# Designing a minibinder for Streptococcus merionis glycogen synthase

The target is glycogen synthase from Streptococcus merionis, possibly a single domain of it.

Target sequence: MTDINQTILKKASGENRLKPDEQRYYLGTYKERVLLTVKLTDVSSDPIKNHFSHLLSDFQAKETSLTLKISGKLDDSLQLFYLKLAQESGIASSIIDEVDNSSPLGLVLHTNHAINQEKLDIKEQFPNIIQKPSPSPKASQKTFWSKLFGR

Starting binder sequence: DRRRRDAYVVAGVPPAVADRIARALPDGPLVPFSDAEVNRLARARGTRAAVYDADGRIVALRRLDEPRTYDRVRRELDVPPGRYVVFRVRLQ

Structure prediction before any mutation:
Amino acid sequence: MTDINQTILKKASGENRLKPDEQRYYLGTYKERVLLTVKLTDVSSDPIKNHFSHLLSDFQAKETSLTLKISGKLDDSLQLFYLKLAQESGIASSIIDEVDNSSPLGLVLHTNHAINQEKLDIKEQFPNIIQKPSPSPKASQKTFWSKLFGR
Amino acid sequence: DRRRRDAYVVAGVPPAVADRIARALPDGPLVPFSDAEVNRLARARGTRAAVYDADGRIVALRRLDEPRTYDRVRRELDVPPGRYVVFRVRLQ
């Protein structure tokens, strides 16, 4: 059996937490690494919940290292819901309790390197995610996904 | 120590199950301890209890609003055989 206490000690990483206010705002990461944010007021929205696994899959096709950070302010059932989605997608995830009280963010999807995306919020990146539900689900799916992922 | 770390502690987990759970955990180690040590750490510093199945899938999650022992959480969640309670604890 490998020494368990040595494993615990090696996970100390306080020296890597430059910009602590930014990290508290972005759920433990830097703004430059963020691919997608979802506000606390949006995390329970059915359109967002129902499309989130497809968004994860599409980001995985473009990036090799993804982590989903989940705010500790979410209800336990929402935390579990998003943890399950991340696990099913093979994406590392964690719940963050050290959150800036003024942060509006419920979810942060990020990489391990700088991306510097201009638009971060899910409704700003995908303005049609809630708007313009198709009269027929099959008629809107192709157009919706094309706008949602830029293809 | 101002540097804060999270660790995930569990007791009584077969090595293969521990490996599967560890792959599902985020930026913290999974540390198998004796039942007594896990109970002390969870009671003193536990923040969440999560239940995993033998495949490493998360099946339940509970925020701890007060300290709880490993055994108490197992009773409160009615955790069956083949399910494993994992505590997230803040290490000093």

All structures here are computed rather than measured, so read every effect on binding as a prediction.

## Candidate 1

The binder receives Arg5Val, Arg63His and Leu91Gln. Its Arg5 rests on target Ala12, and its Leu91 grazes target Ile8. Its strand residue Arg63 hydrogen-bonds to the backbone of target Gly72 and Leu74, and holds target Asp76 by a salt bridge and a backbone hydrogen bond. Would this candidate bind more weakly or more strongly than the incumbent, the best design so far?

Prediction: Much more weakly. The pose shifts, Val5 and Gln91 make no lasting contact, and His63 keeps only the backbone bond to target Asp76. Histidine is shorter and usually neutral, a plausible cause, though the replacements are not separated.

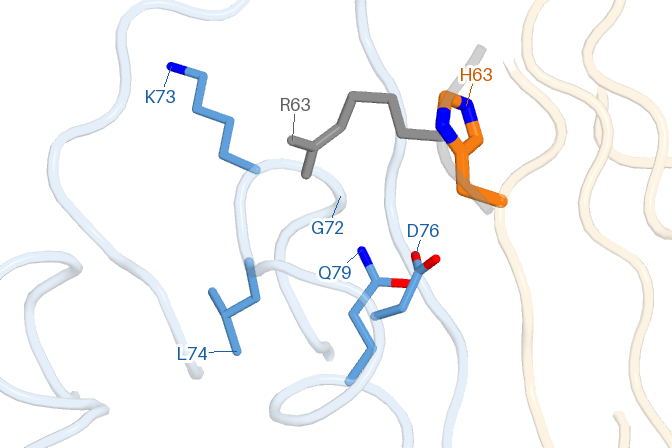
Arg63His near target Gly72, Leu74 and Asp76, with the old side chain gray, the new one orange and target residues blue. Here and below, any dashes link polar atoms that lie close in one sampled model; the description keeps to bonds found in a majority of the models.

## Candidate 2

The binder's replacements are Ile58Gln, Ala60Gly and Arg62Tyr. Loop residue Ile58 lies against target Leu80, Leu83 and Lys84, with a backbone hydrogen bond to target Gln87. Strand residues Ala60 and Arg62 brush target Leu80 and Asp76, respectively. Would this candidate bind less well than the incumbent?

Prediction: Yes, far less well. No reliable complex emerges. Polar glutamine may suit the leucine patch poorly, but the other replacements could contribute.

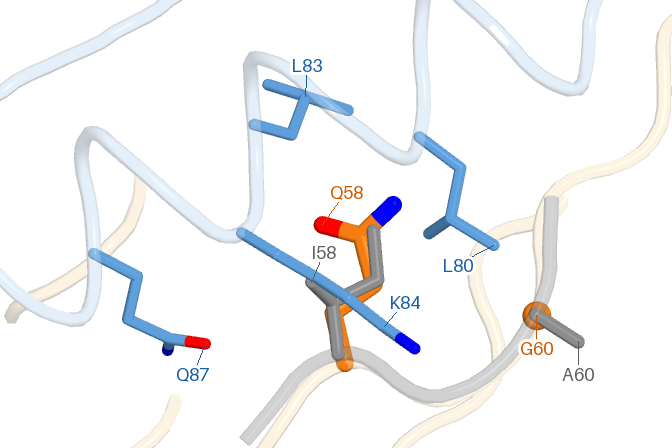
Ile58Gln and Ala60Gly overlaid on the earlier pose, beside target Leu80, Leu83, Lys84 and Gln87.

## Candidate 3

Asp6Tyr alters a binder strand, while Pro29Asp and Ser34Pro alter loop positions. Of the old residues, only Pro29 reaches the target, lightly, at Ile8. Are these replacements likely to reinforce the interaction?

Prediction: Yes, likely reinforced, and this becomes the incumbent. None of the new residues holds a steady contact, and binder Pro26 loses its packing against target Ser94. The contacts do not explain the gain.

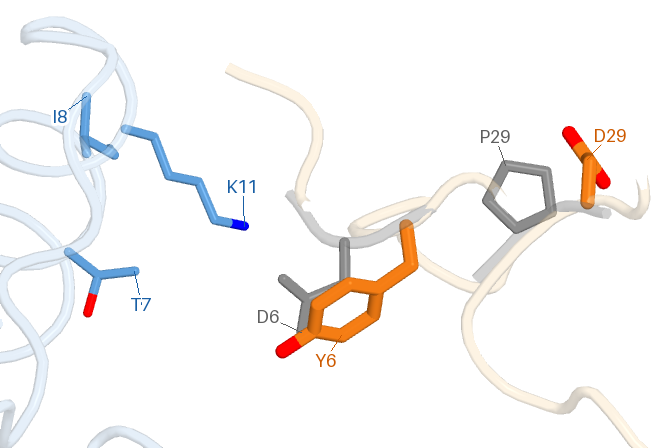
Pro29Asp and Asp6Tyr with target Thr7, Ile8 and Lys11.

## Candidate 4

Gly56Ala adds a methyl group to a binder loop whose backbone hydrogen-bonds here to target Gln87. Would the variant bind more weakly or more strongly than the incumbent?

Prediction: Far more weakly, most likely. The model cannot place the binder with confidence. Glycine permits backbone angles that alanine disfavors, and this loop may need them.

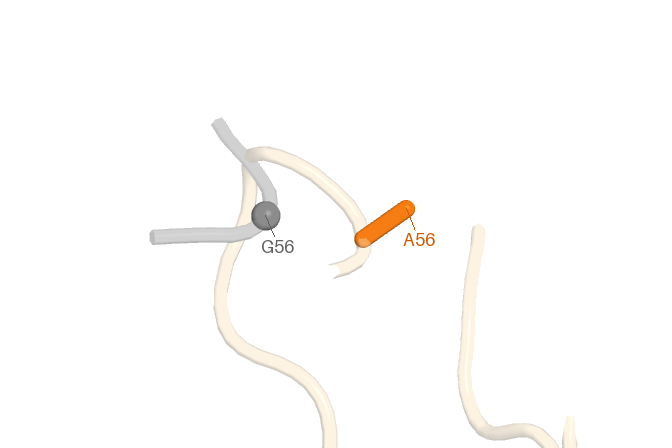
Gly56Ala overlaid on the earlier pose, with no target residue close enough to draw.

## Candidate 5

Gly56Ala now accompanies Leu61Val and Val73Ile in the binder. Gly56 bonds to target Gln87, strand residue Leu61 sits against target Gln79, Leu80 and Ile95, and helix residue Val73 has no steady partner. Would this candidate bind less well than the incumbent?

Prediction: Yes, much less well, again without a dependable pose. Gly56Ala does this alone, so the result says little about its companions.

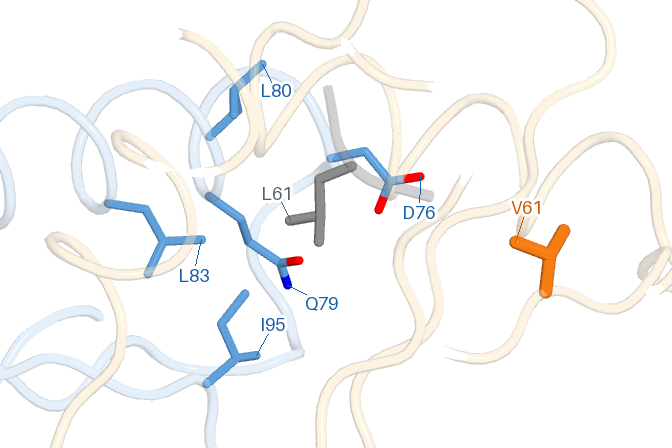
Leu61Val overlaid on the earlier pose, near target Gln79, Leu80 and Ile95.

## Candidate 6

The binder takes Arg48Tyr, Ile58Asn and Arg88Asp. Both arginines sit on strands and form salt bridges with target Asp97. Arg48 also hydrogen-bonds to target Gln79 and leans on target Ile95, whose backbone bonds to Arg88. Ile58 covers target Leu80 and Leu83 and bonds through its backbone to target Gln87. Is the interaction likely to be reinforced?

Prediction: No, likely badly undermined. No trustworthy pose is found. Target Asp97 would lose both positive partners and face a like charge, while the leucines would lose a nonpolar neighbor. Any of these could matter.

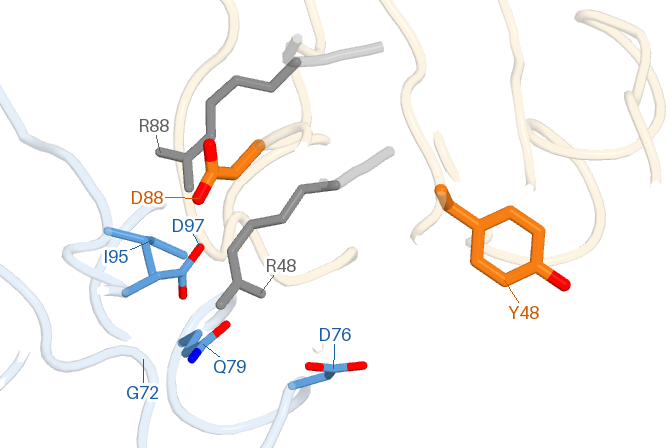
Arg48Tyr and Arg88Asp overlaid on the earlier pose, near target Gln79, Ile95 and Asp97.

## Candidate 7

Arg62Glu reverses the charge of a binder strand residue that only just reaches target Asp76. Would the variant bind more weakly or more strongly than the incumbent?

Prediction: More weakly, most likely. Glu62 makes no steady contact. Charges act at a distance, so exchanging attraction to the aspartate for repulsion may be costly even at the interface's edge.

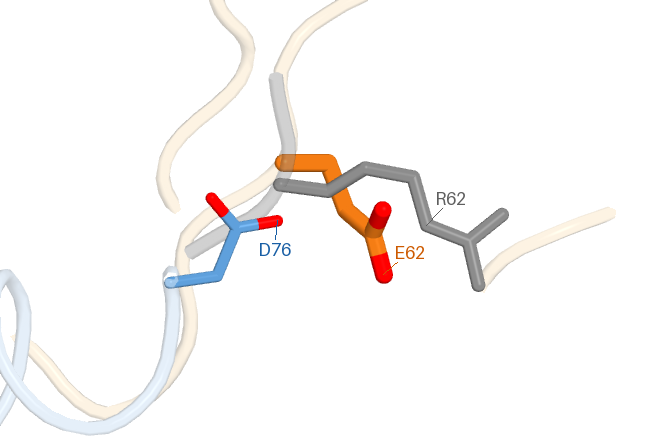
Arg62Glu beside target Asp76.

## Candidate 8

Leu61Asp, Arg62Leu and Arg90Ala all fall on binder strands. Leu61 contacts target Gln79, Leu80 and Ile95, Arg62 skims target Asp76, and Arg90 packs and pairs its charge with target Glu98. Would this candidate bind less well than the incumbent?

Prediction: Yes, far less well. The complex has no convincing arrangement. Burying an aspartate against nonpolar residues is a likely cost, as is removing positive charge near acidic ones, but their shares are unknown.

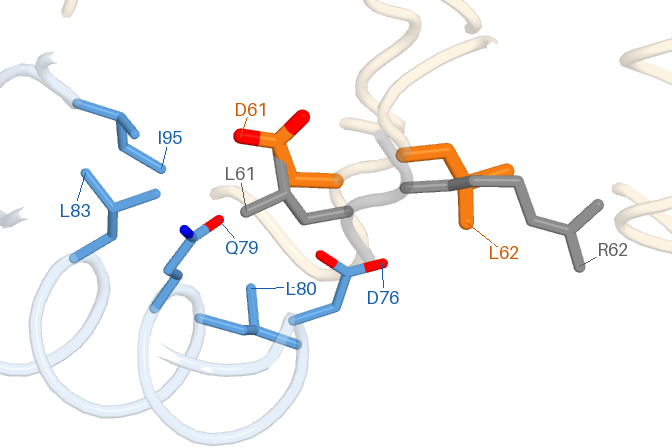
Leu61Asp and Arg62Leu overlaid on the earlier pose, near target Asp76, Leu80 and Ile95.

## Candidate 9

Asp27Asn neutralizes a binder loop residue that lies against target Ser94. Is this replacement likely to reinforce the interaction?

Prediction: No, likely undermined. Asn27 loses the contact and the pose shifts, although binder Ala24 gains a backbone-to-backbone hydrogen bond with target Ser93 and binder Pro26 regains target Ser94. A carboxylate may be the better partner for the serine hydroxyl.

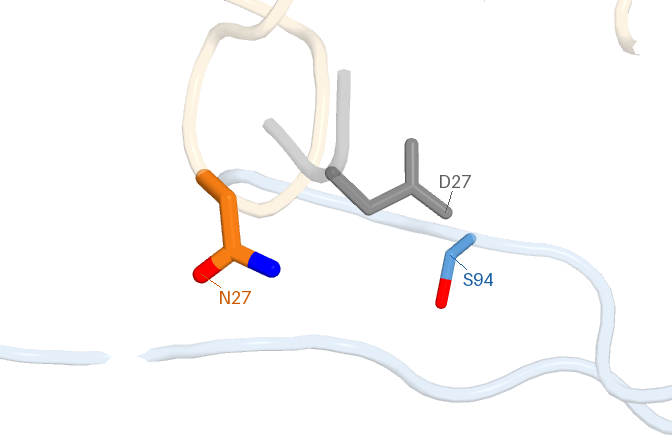
Asp27Asn beside target Ser94.

## Candidate 10

Ala60Val enlarges a binder strand residue that is in faint contact with target Leu80. Would the variant bind more weakly or more strongly than the incumbent?

Prediction: Much more weakly, with no credible pose. Valine generally suits both strands and leucine neighbors, so the result suggests there is too little room for a branched side chain.

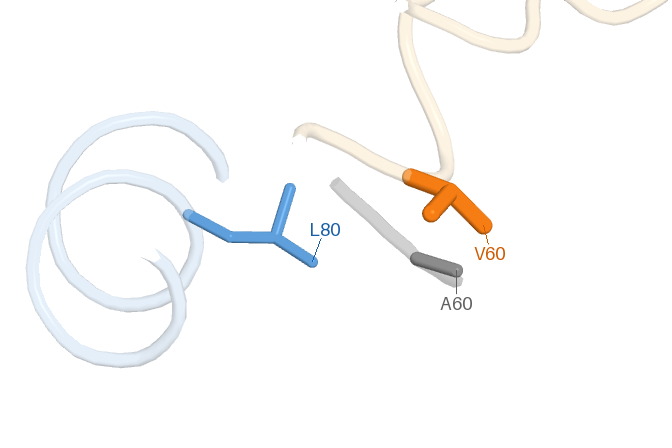
Ala60Val beside target Leu80.

## Candidate 11

Leu61Val, on its own, shortens the binder side chain that meets target Gln79, Leu80 and Ile95. Would the variant bind less well than the incumbent?

Prediction: No, it would bind better, and it becomes the incumbent. Val61 nestles against target Asp76 and Leu80. Binder Pro26 adds packing on target Thr67 and Ser94, and binder Asp27 hydrogen-bonds to that serine, while binder Arg63 loses its backbone bond to target Asp76. A smaller nonpolar residue may let the binder settle more closely. Candidate 5 probably masks this benefit with Gly56Ala.

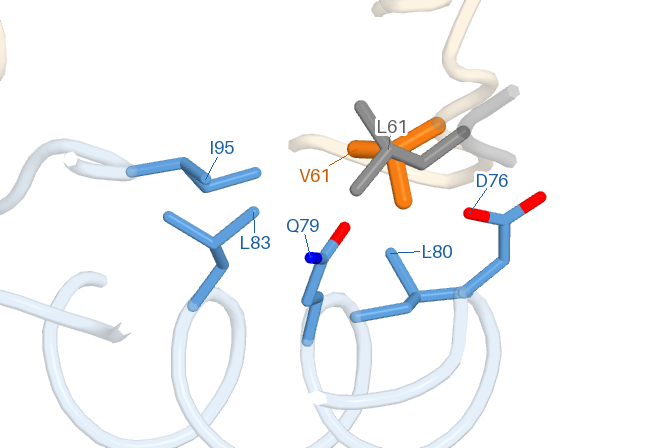
Leu61Val among target Asp76, Gln79, Leu80, Leu83 and Ile95.

## Candidate 12

Pro26Ala removes a binder loop's ring, which rests on target Thr67, Ala92, Ser93 and Ser94. Is the interaction likely to be reinforced?

Prediction: No, likely severely undermined. The binder's placement becomes uncertain. Proline probably supplies both packing surface and a stiff backbone, which alanine cannot match.

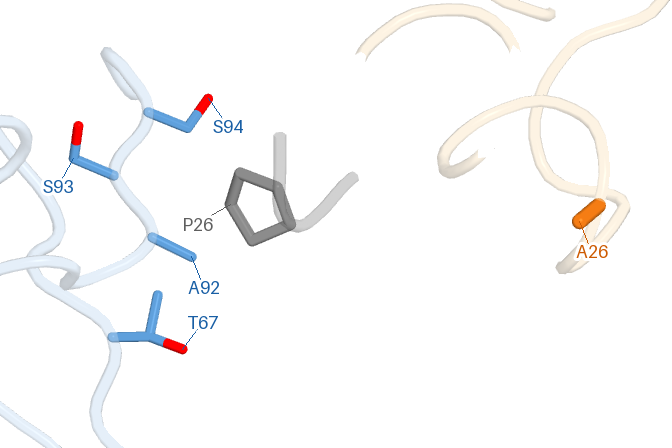
Pro26Ala overlaid on the earlier pose, near target Thr67, Ala92, Ser93 and Ser94.

## Candidate 13

The binder's replacements are Pro34Ser, Ala60Gly and Tyr70Leu. Ala60 grazes target Leu80, while Pro34 in a loop and Tyr70 in a helix have no steady target contact. Would this candidate bind more weakly or more strongly than the incumbent?

Prediction: Far more weakly, most likely. Gly60 still grazes the leucine, and Ser34 and Leu70 find no partner, but the pose shifts. Binder Phe33 and Arg88 gain packing on target Ile4 and Ile95, respectively. Binder Val61, Arg88 and Arg90 lose their respective links to target Asp76, Ser94 and Glu98. The cause may lie within the binder's fold.

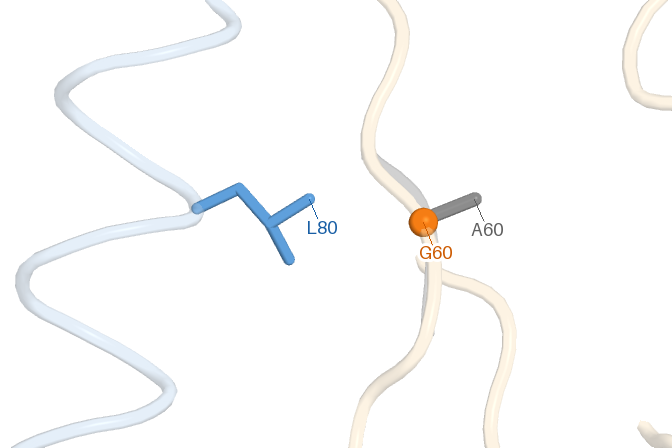
Ala60Gly beside target Leu80, with the old binder overlaid on the new pose.

## Candidate 14

Arg48Tyr, Val61Ile and Arg62Tyr change the binder's strands. Arg48 engages target Gln79, Ile95 and Asp97, Val61 lies on target Asp76 and Leu80, and Arg62 brushes that same Asp76. Would this candidate bind less well than the incumbent?

Prediction: Yes, much less well, with no settled pose. Lost positive charge or added bulk could be responsible.

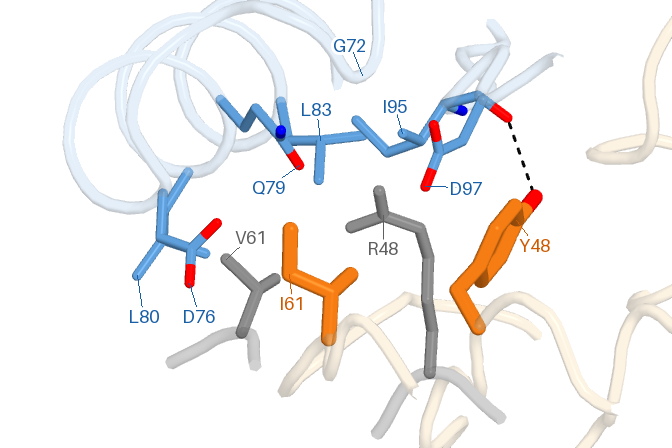
Val61Ile and Arg48Tyr near target Asp76, Gln79, Leu80, Ile95 and Asp97.

## Candidate 15

Arg48Tyr is now the sole replacement. The binder's arginine hydrogen-bonds to target Gln79, lies along target Ile95 and forms a salt bridge with target Asp97. Is the interaction likely to be reinforced?

Prediction: No, likely greatly undermined. No reliable complex appears. Tyrosine is rigid and uncharged, so it probably cannot serve all these partners. This replacement could by itself account for candidates 6 and 14.

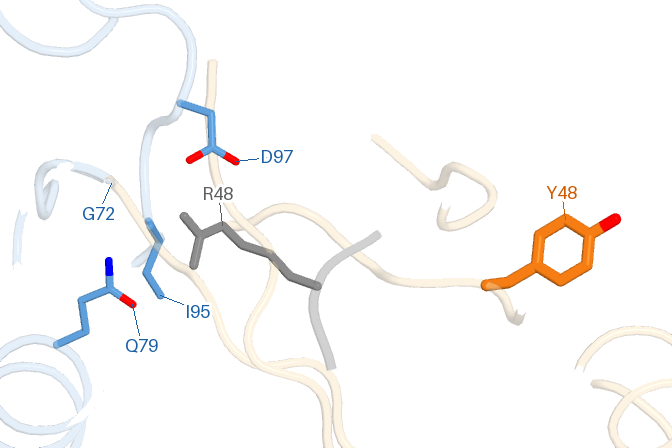
Arg48Tyr overlaid on the earlier pose, near target Gln79, Ile95 and Asp97.

## Candidate 16

Tyr52Lys, Val59Ala and Arg63Gly alter binder strands. Tyr52 lightly contacts target Gln87, Val59 skims target Leu80 and Lys84, and Arg63 hydrogen-bonds to the backbone of target Gly72. Would this candidate bind more weakly or more strongly than the incumbent?

Prediction: Much more weakly, and the pose is unresolved. As in candidate 1, losing Arg63 is a suspect, though the other replacements might disturb the fold.

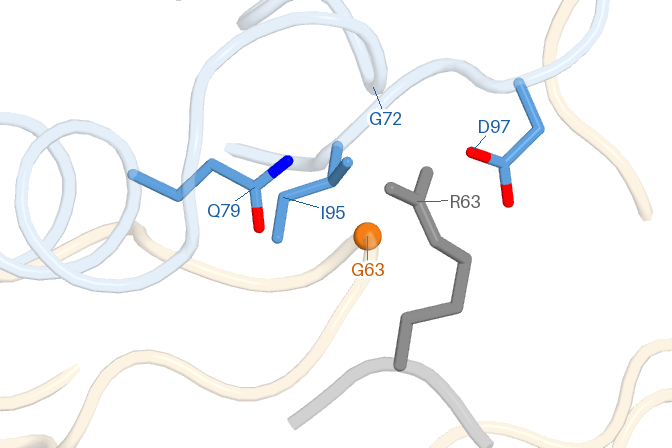
Arg63Gly overlaid on the earlier pose, with target Gly72, Gln79, Ile95 and Asp97.

## Candidate 17

The binder takes Phe33Arg, Ala60Gly and Thr69Ser. Ala60 just reaches target Leu80, while loop residue Phe33 and helix residue Thr69 make no steady target contact. Would this candidate bind less well than the incumbent?

Prediction: No, it would bind better, and it becomes the incumbent. The edited positions contact the target much as before. Binder Val61 trades target Asp76 for Leu83, and binder Arg63 gains a hydrogen bond to the backbone of target Leu74. Binder Arg88 and Arg90 lose their respective bonds to target Ser94 and Glu98. No single replacement earns the credit, but glycine is evidently tolerated at position 60, which casts suspicion on its companions in candidates 2 and 13.

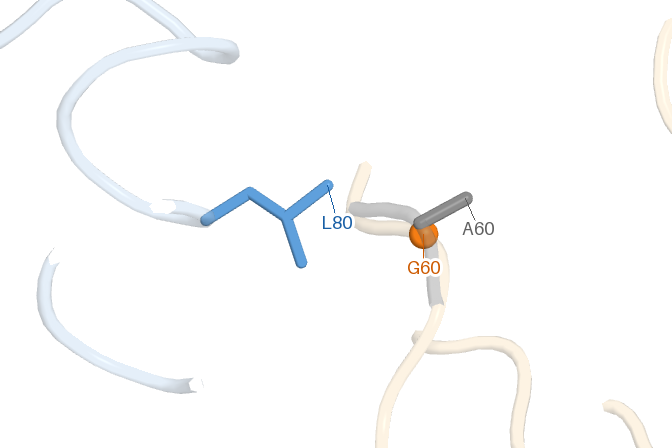
Ala60Gly beside target Leu80.

## What this target wants from a binder

Candidate 17 is the overall best, with a confidently modeled interface and predicted binding far better than the starting design's. It carries Asp6Tyr, Pro29Asp, Phe33Arg, Ser34Pro, Ala60Gly, Leu61Val and Thr69Ser.

Final binder sequence: DRRRRYAYVVAGVPPAVADRIARALPDGDLVPRPDAEVNRLARARGTRAAVYDADGRIVGVRRLDEPRSYDRVRRELDVPPGRYVVFRVRLQ

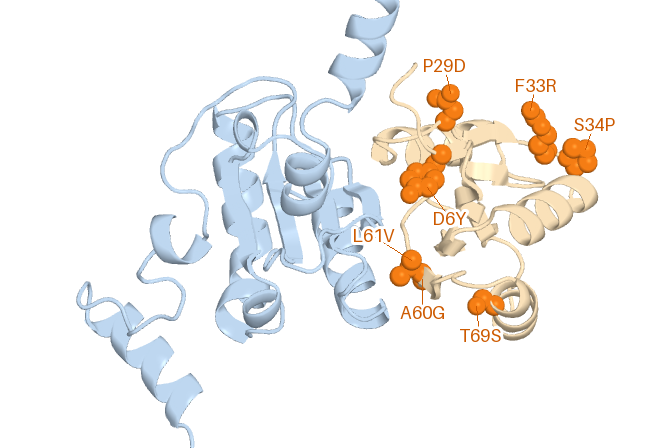
The final complex, with the target pale blue, the binder pale orange and side chains that differ from the start as orange spheres.

The predictions favor nonpolar cover for the target's helical Leu80 and Leu83, supplied by binder Ile58 and Val61, with valine preferred to leucine at 61. Nearby they favor a very small residue at binder position 60 and glycine at 56, whose backbone bonds to target Gln87.

Around that patch, they favor positive charge facing the target's acids. Binder Arg48 and Arg88 pair with target Asp97, and binder Arg63 pairs with target Asp76 while bonding to the adjacent loop's backbone. Of these, only Arg48 is tested alone. In the final model, binder Arg5 and Tyr6 also engage target Glu98. Along the target strand at Ser93 and Ser94, the predictions favor binder Pro26 for packing and Asp27 for hydrogen bonding, backed by a backbone bond from binder Ala24.

The clearest binder replacements to avoid, each predicted to weaken binding on its own, are Pro26Ala, Arg48Tyr, Gly56Ala and Ala60Val, and less severely Asp27Asn and Arg62Glu. Polar or charged residues at binder positions 58 and 61 also look unfavorable, though that evidence comes only from combinations.